# How does a nanobody fit a charged site on a NUDIX hydrolase?

This site on a NUDIX hydrolase from Bacillota mixes many glutamates with lysines and arginines. A binder has to compensate for the water it strips from those charges while finding nonpolar surface to rest against.

Target sequence: MKKLEEKQLTSQEYYRNSFLKVTEDEVILPNDKQAKRVVVHHPGGVNLIALDEANRLMLVEQYRYPIEKATLETPAGKIEPGEETSVTAKRELEEETGYTCESLKMIGRFATSPGFCNEYIENFLVINPQKLDYEVAGDEDEFINLYHVTKEEALKFVEEGRICDFKTIYAIQYLILHHQW

Starting nanobody (VHH): QVQLVESGGGSVQAGGSLRLSCAASGNTSKLFYMGWFRQGPGKEREGVASILTVSGSTYYTDSVKGRFTISQDNAKNTIYLQMNSLKPEDTAMYFCAGRPRRLRSDYQLDTLYYWGRGTQVTVSS

Structure prediction before any mutation:
């Protein structure tokens, strides 16, 4: 088997905000030659796969500026520093849907864009979600719509491109494959 | 527009107990996620316990599980940290922190946490 490891020589930061960092690194390849690698450093996130009591999948609609369109996606959010992902998952469920749950089952972890970003997403199946009798307003710059969709509607939204992100497509396929929907 | 004030710190012998309080004032209806953090001498600040104020769900770092209990009152203006079976390694400045609900945190800049000024806990052997 050929050695594949690349070793960092240098790292130069080009951008940083409160959660992202972008570097351009020089690396040594297995053949001892140098190459450049752009790396987006991301804290990672969680994905919430939740069927309500009427057996409908909870999705949020929001505008995704980088792809210049509104999408329907499973609820998701980034891990806060020092936070276990199960805590992140329950927090994001409550924040984005107004539901809590009896328990969460981690069903998979995947890299989202490993060619340039070190983000992983942990996927949680939500067990017995329960609606909270409470409304808390989001920040003034946050605009989302909450949807509860049937299996047939979800499949149509994938076909139409309204659902176009991997974590949501994974959620739909997981539910169908495992006869959970 | 939210102020957090900690109280209840002090000195105690190992094995003892303390109860910290964090009173919130101002626009407290926006607080959604609250917790306790601590910073020991020469160490970085670490999370200790947290609570989702709507559901009451709690989380604890491993080193305090079974010994510490976070709670909130019915008015949701105050959170508590009951600290039992205290050890010298629990010695730290304890900070209360909280933040509002965020609907989409995966693409926003971090919302600032509201922080208290801290209360000292010292556990002697």
């Amino acid at each position: 088997m050929k050695k594949l490891e690349e070793k960092q020589l240098t790292s130069q930061e080009y951008y940083r905000n409160s959660f992202l960092k972008v570097t351009e690194d020089e690396v040594i390849l297995p053949n001892d030659k140098q190459a450049k690698r752009v790396v987006v450093h991301h804290p990672g996130g969680v994905n919430l796969i939740a069927l309500d009591e009427a057996n409908r999948l909870m999705l949020v609609e929001q505008y995704r500026y980088p792809i210049e369109k509104a999408t329907l996606e499973t609820p998701a959010g980034k891990i806060e520093p020092g936070e276990e992902t199960s805590v992140t998952a329950k927090r994001e469920l409550e924040e984005e849907t107004g539901y809590t749950c009896e328990s969460l089952k981690m069903i998979g972890r995947f890299a989202t864009s490993p060619g340039f970003c070190n983000e992983y997403i942990e996927n949680f199946l939500v067990i017995n979600p329960q609606k909270l009798d409470y409304e808390v307003a989001g920040d003034e710059d946050e605009f989302i719509n909450l949807y509860h969709v049937t299996k047939e509607e979800a499949l149509k939204f994938v076909e139409e491109g309204r659902i176009c992100d991997f974590k949501t497509i994974y959620a739909i396929q997981y539910l169908i494959l495992h006869h959970q929907w | 527009q939210v102020q957090l004030v900690e109280s209840g710190g002090g000195s105690v012998q190992a094995g003892g107990s303390l109860r910290l309080s964090c009173a919130a004032s101002g626009n407290t209806s926006k607080l959604f996620y609250m917790g306790w953090f601590r910073q020991g001498p020469g160490k970085e600040r670490e999370g200790v316990a947290s609570i989702l104020t709507v559901s009451g769900s709690t989380y604890y770092t491993d080193s305090v599980k079974g010994r510490f209990t976070i709670s909130q009152d019915n008015a949701k203006n105050t959170i508590y940290l009951q600290m039992n079976s205290l050890k010298p390694e629990d010695t730290a400045m304890y900070f209360c922190a909280g933040r509002p609900r965020r609907l989409r945190s995966d693409y926003q800049l971090d919302t600032l946490y509201y922080w208290g000024r801290g209360t000292q806990v010292t556990v002697s052997s």

Every structure and binding effect here is computed rather than measured. Numbering is sequential along each chain and follows no antibody scheme.

Initially, the binder's CDR1 and CDR2 loops meet a helix bearing target Lys90, Arg91 and Glu94, while CDR3 arginines pair with target Glu80 and Glu95. Each round alters the template, the best design so far, and is compared with it. Residues are the binder's unless assigned to the target.

## 1. What does L52I+Q108H do?

The predicted effect is neutral, so the template stays. In CDR2, Ile52 keeps leucine's contacts with target Arg91 and Glu94 but leaves target Lys90. In CDR3, His108 loses glutamine's hydrogen bond to target Glu142. A new bond from Ser57 to target Glu94 may compensate.

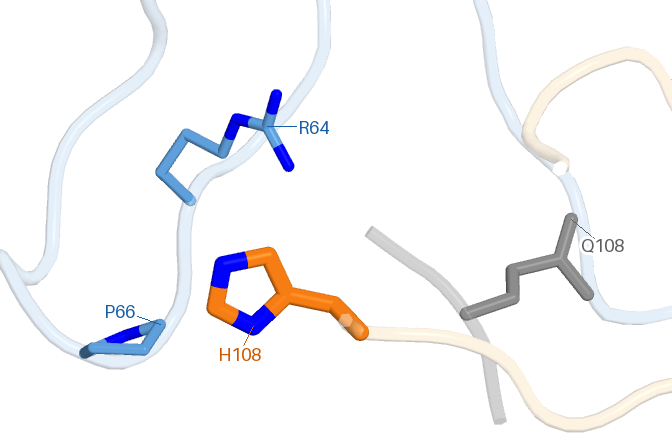
Q108H is shown with the old side chain gray, the new one orange, and target Arg64 and Pro66 blue. The close-ups each come from a single predicted structure, whose polar contacts are dashed; the discussion ignores those that don't recur across predictions.

## 2. How does L52E+Y59R fare?

The predicted effect is strongly negative. No reliable pose emerges, so any explanation is inference. Leu52 lies against target Lys90, Arg91 and Glu94, and Tyr59 against target Glu84 and Val87; charged replacements may spoil this CDR2 packing.

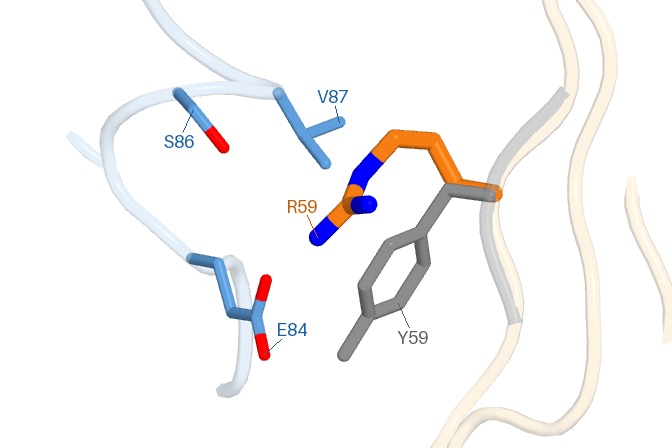
Y59R appears with target Glu84, Ser86 and Val87.

## 3. What comes of S29V+L52I?

Essentially no change is predicted, and neither substitution is kept. Ser29 in CDR1 only grazes target Val136, so valine has little to disturb. The pose shifts, leaving Ile52 against target Glu94 and breaking the salt bridge from Asp106 to target Arg64.

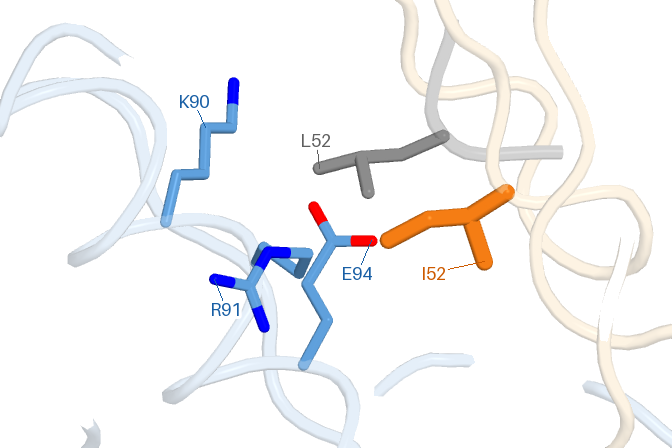
L52I is drawn with target Lys90, Arg91 and Glu94.

## 4. What about F32A+S57D?

This pair has a negative predicted effect, and its pose is uncertain. Alanine removes the CDR1 ring covering target Glu94 and Glu95. Aspartate replaces a CDR2 serine that hydrogen-bonds to target Lys90, and might be repelled by target Glu94.

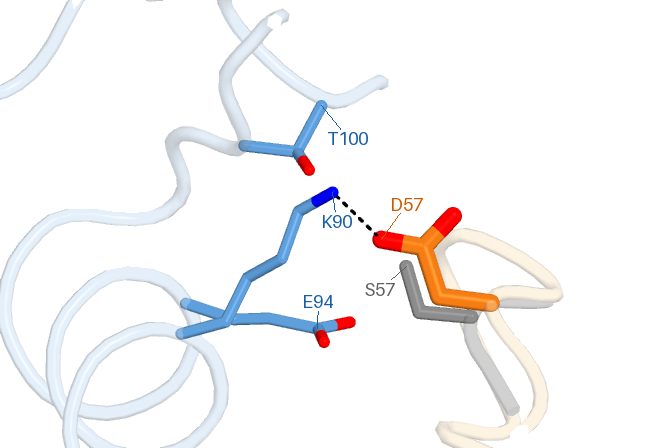
S57D is shown with target Lys90, Glu94 and Thr100.

## 5. What follows from L52E+L109Y?

A strongly negative effect is predicted, with no dependable pose. Leu109 in CDR3 merely brushes target Ser18 and Phe19. Glu52, shared with round 2, may put an unwelcome charge beside target Glu94, though neither round isolates it.

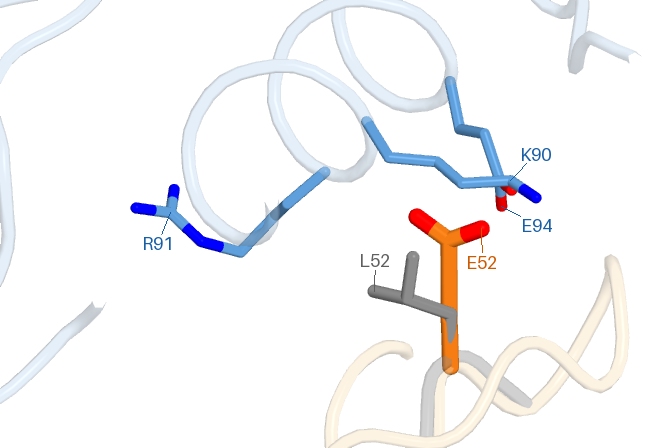
L52E appears with target Lys90, Arg91 and Glu94.

## 6. How does F32G+Y59I+L103N+S105D compare?

Its predicted effect is negative, and its placement is unresolved. Two aromatic contacts are replaced, and Leu103, which rests on target Gly138, Glu142 and Ile144, becomes polar. Asp105 could also repel target Glu92 and Glu96, which the serine skims.

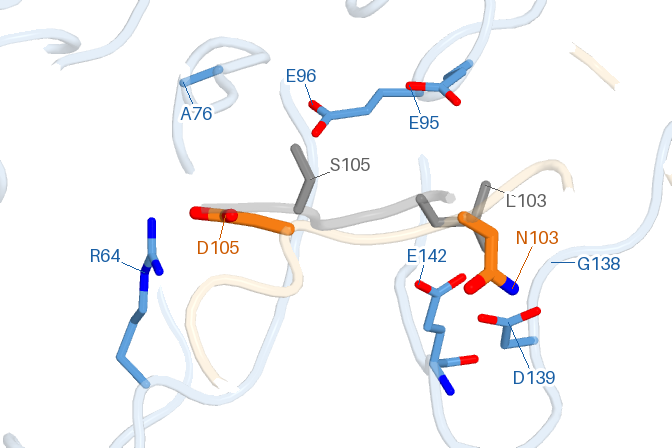
S105D and L103N are drawn with target residues including Glu95, Glu96 and Glu142.

## 7. What happens with S55N+S105W?

The predicted effect is negative. Asparagine may disturb the hydrogen bond from Ser55 to target Glu94, and tryptophan may crowd the space near target Gly77 and Glu92. There is no trustworthy pose to confirm either idea.

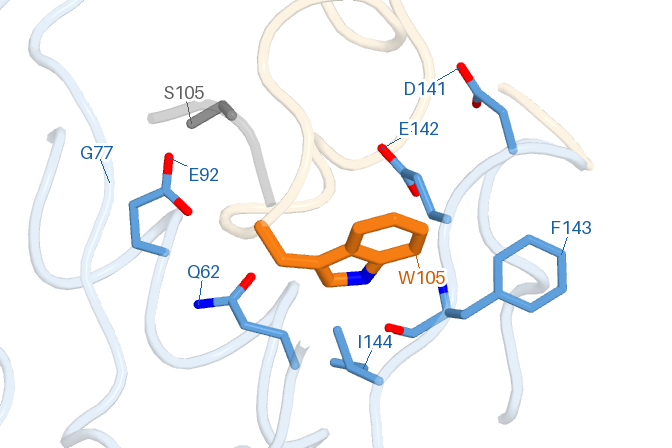
S105W is shown with target residues including Gln62, Gly77 and Glu92.

## 8. What does L52I+R104G do?

The predicted effect is positive, and both substitutions enter the template. Arg104 hydrogen-bonds to target Gln62 but sits near the like charge of target Arg64. With glycine there, the pose shifts and its backbone bonds to target Glu96, while Ile52 rests on target Glu94. Since L52I appears in two neutral rounds, relief of repulsion or crowding at 104 is plausible, though untested alone.

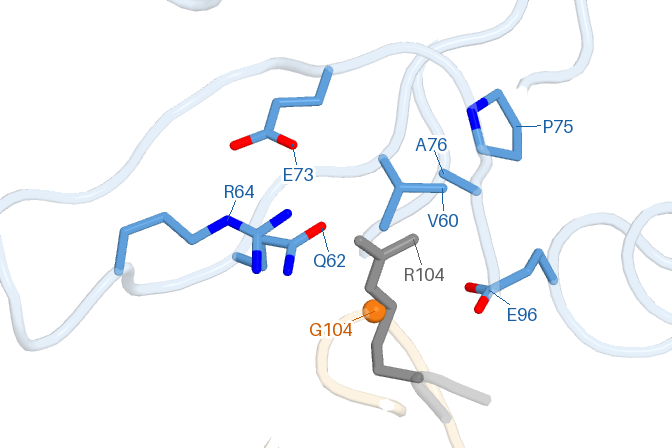
R104G appears with target residues including Gln62, Arg64 and Glu96.

## 9. What comes of F32I+S55A+S57R+L103I?

Together they have a strongly negative predicted effect and no well-defined pose. Both template serines now hydrogen-bond to target Glu94, and Phe32 covers target Glu95. Removing those hydroxyls and that ring may loosen the hold on the helix.

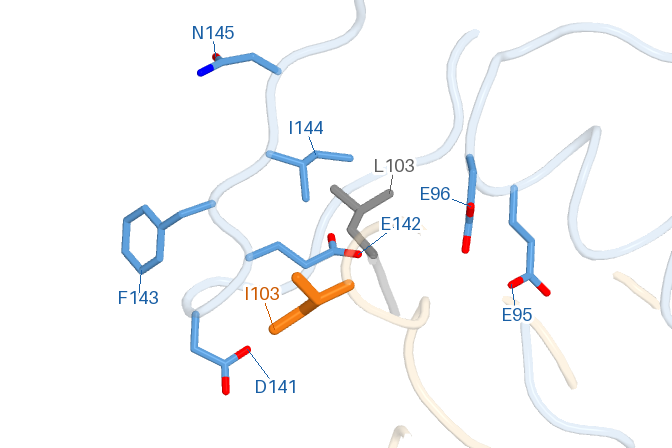
L103I is drawn with target residues including Glu95, Glu96 and Glu142.

## 10. How does Y59Q+R102Y fare?

The predicted effect is large and negative, with the new geometry uncertain. Tyrosine cannot reproduce the salt bridge from Arg102 to target Glu80. Glutamine lacks the broad ring that Tyr59 lays across target Val87, Lys90 and Arg91. Either loss could matter.

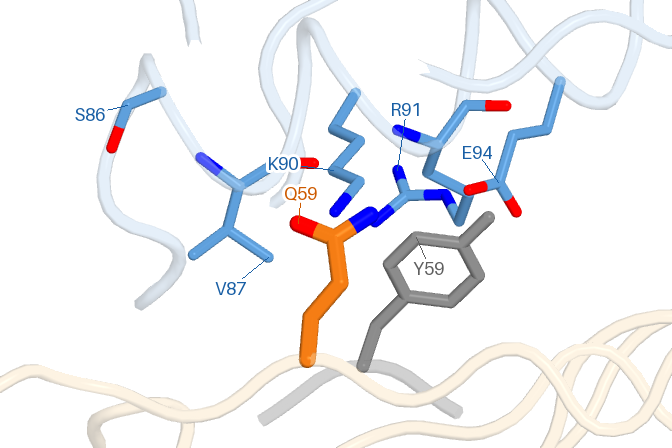
Y59Q is shown with target residues including Val87, Lys90 and Arg91.

## 11. What about L103I+Y107G?

A positive effect is predicted, and both carry forward. Leu103 makes only glancing contacts in this template, whereas Ile103 settles against target Val60, a nonpolar match. Gly107 gives up tyrosine's contact with target Lys78, and Arg101 gains a bond to the backbone of target Glu96. CDR3 may seat better, but the credit cannot be divided.

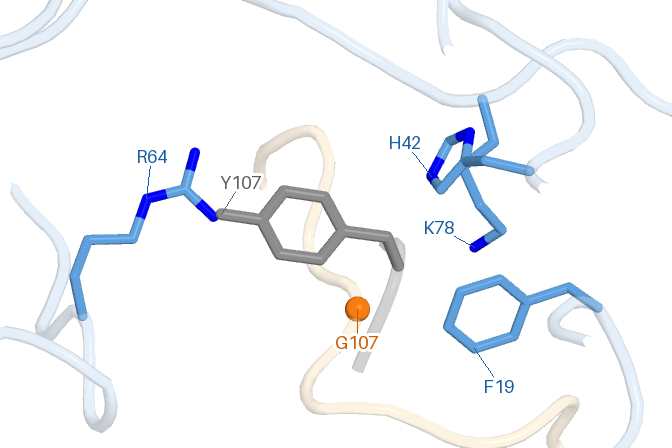
Y107G appears with target Phe19, His42, Arg64 and Lys78.

## 12. What follows from V54I+L109D?

The predicted effect is negative, so the template stands. Position 54 in CDR2 trades target Tyr134 for target Leu132. Asp109 forms a salt bridge with target Lys78, where leucine only grazes target Phe19. These reasonable-looking contacts do not explain the result.

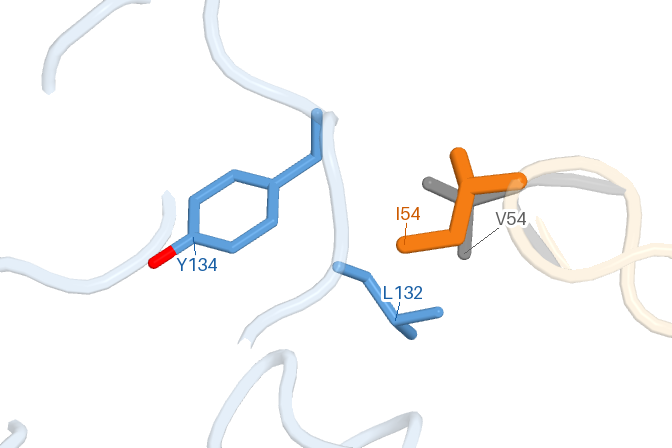
V54I is drawn with target Leu132 and Tyr134.

## 13. How does V54I+S55G+Q108H+L109D compare?

Its predicted effect is strongly positive, and all four join the template. Ile54 reaches target Glu94, Leu132 and Tyr134, while Gly55 gives up serine's hydrogen bond to target Glu94. Position 108, previously disengaged, bonds through its backbone to target Lys78. Asp109 hydrogen-bonds to target Ser18 and leans on target Phe19.

Only S55G+Q108H separates this design from round 12, so that pair makes the difference in this setting. Glycine may let CDR2 bend so that isoleucine fits more fully.

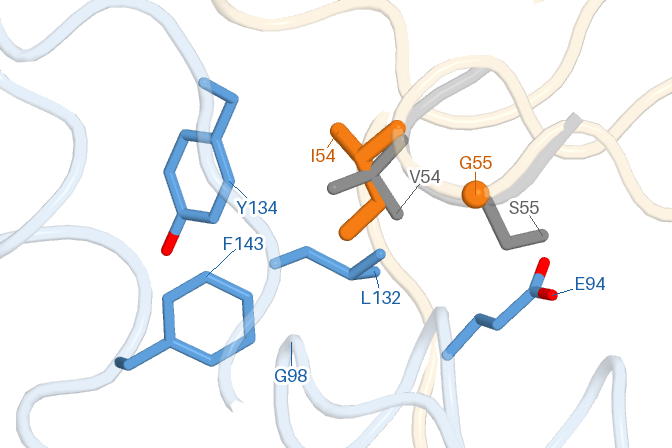
V54I and S55G are shown with target residues including Glu94, Leu132 and Tyr134.

## 14. What happens with G55I+S105G?

A large negative effect is predicted. Gly105 keeps a backbone bond to target Lys78 but loses serine's hydroxyl bonds to that lysine's backbone and to target Glu92. Ile55 takes over the contact with target Leu132 from Ile54. Lost polar bonds and a crowded CDR2 may both contribute.

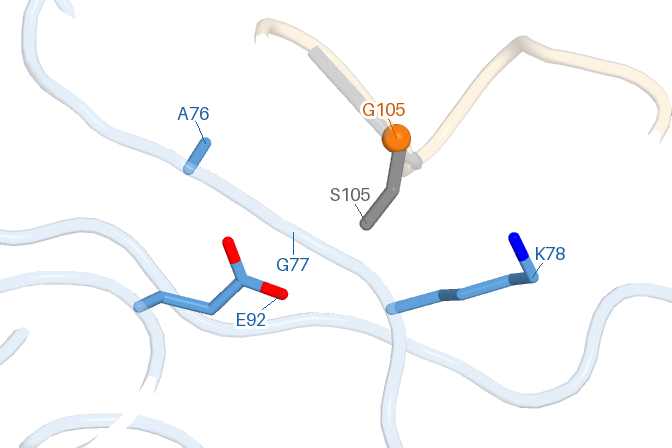
S105G appears with target Ala76, Gly77, Lys78 and Glu92.

## 15. What does K30P+S57V do?

The predicted effect is negative. Pro30 in CDR1 meets target Val136 and Glu142, where lysine hardly engages. Val57 lies against target Lys90, Arg91 and Glu94 but loses serine's hydrogen bonds to that glutamate, a loss the added packing may not repay.

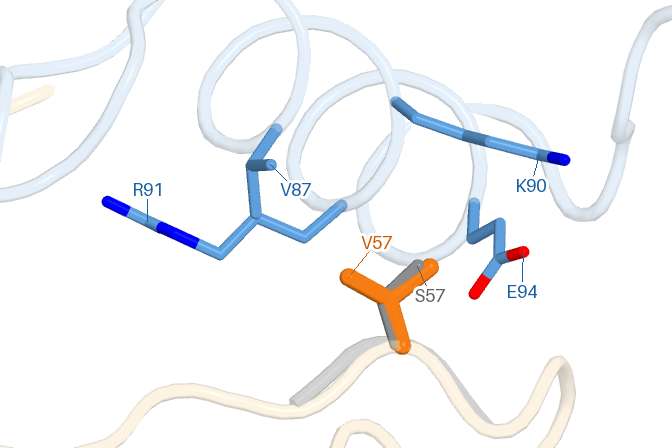
S57V is drawn with target Val87, Lys90, Arg91 and Glu94.

## 16. What comes of G55V+R99Y?

The predicted effect is strongly negative, and the complex cannot be modelled reliably. Tyrosine removes the charge pairing Arg99 with target Glu95, while valine may restrict a turn that glycine permits.

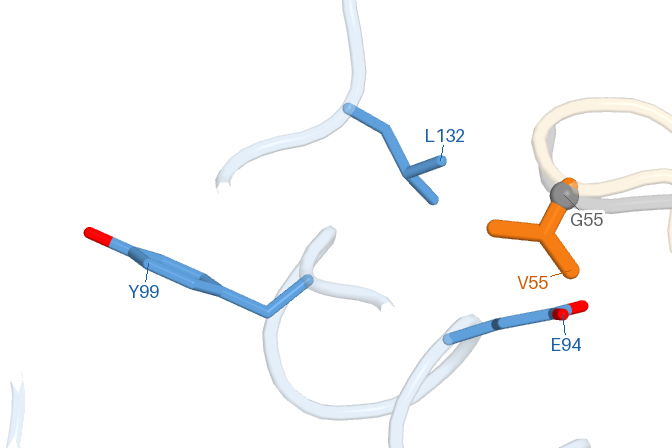
G55V is shown with target Glu94, Tyr99 and Leu132.

## Which design comes out ahead?

The round 13 design is predicted to be far better than the start, with a confidently modelled interface. It carries L52I+V54I+S55G+L103I+R104G+Y107G+Q108H+L109D.

Final sequence: QVQLVESGGGSVQAGGSLRLSCAASGNTSKLFYMGWFRQGPGKEREGVASIITIGGSTYYTDSVKGRFTISQDNAKNTIYLQMNSLKPEDTAMYFCAGRPRRIGSDGHDDTLYYWGRGTQVTVSS

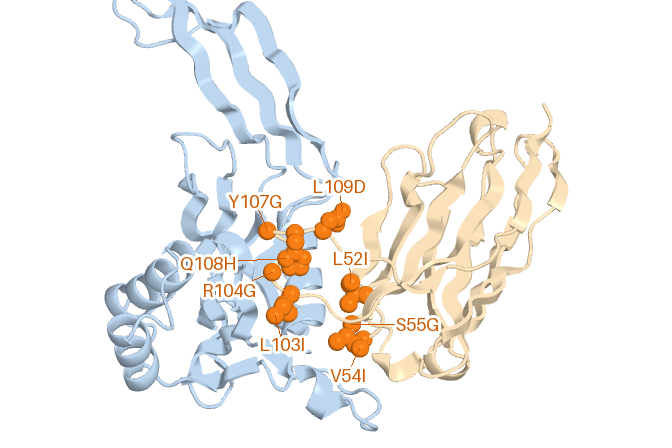
The final complex shows the target in pale blue, the binder in pale orange, and side chains that differ from the start as orange spheres.

## What does this target want from a binder?

The predictions favor positive charge aimed at acids: Arg99 and Arg102 share target Glu95, and Arg102 also reaches target Glu80 and Glu92. Arg101 bonds to the target backbone, and Asp106 pairs with target Arg64. Small hydroxyl-bearing side chains suit 57 and 105, facing target Glu94 and Glu92.

For packing, they favor aromatic rings at 32 and 59 and aliphatic side chains at 52, 54 and 103, alongside glycines at 55, 104 and 107. Ile54 and Asp109 are favored when accompanied by Gly55 and His108.

They discourage glutamate at 52, branched side chains at 55, and removal of the salt-bridging arginines, the two rings or the hydroxyls at 57 and 105. Because every round combines substitutions, each preference is an inference that depends on the surrounding design.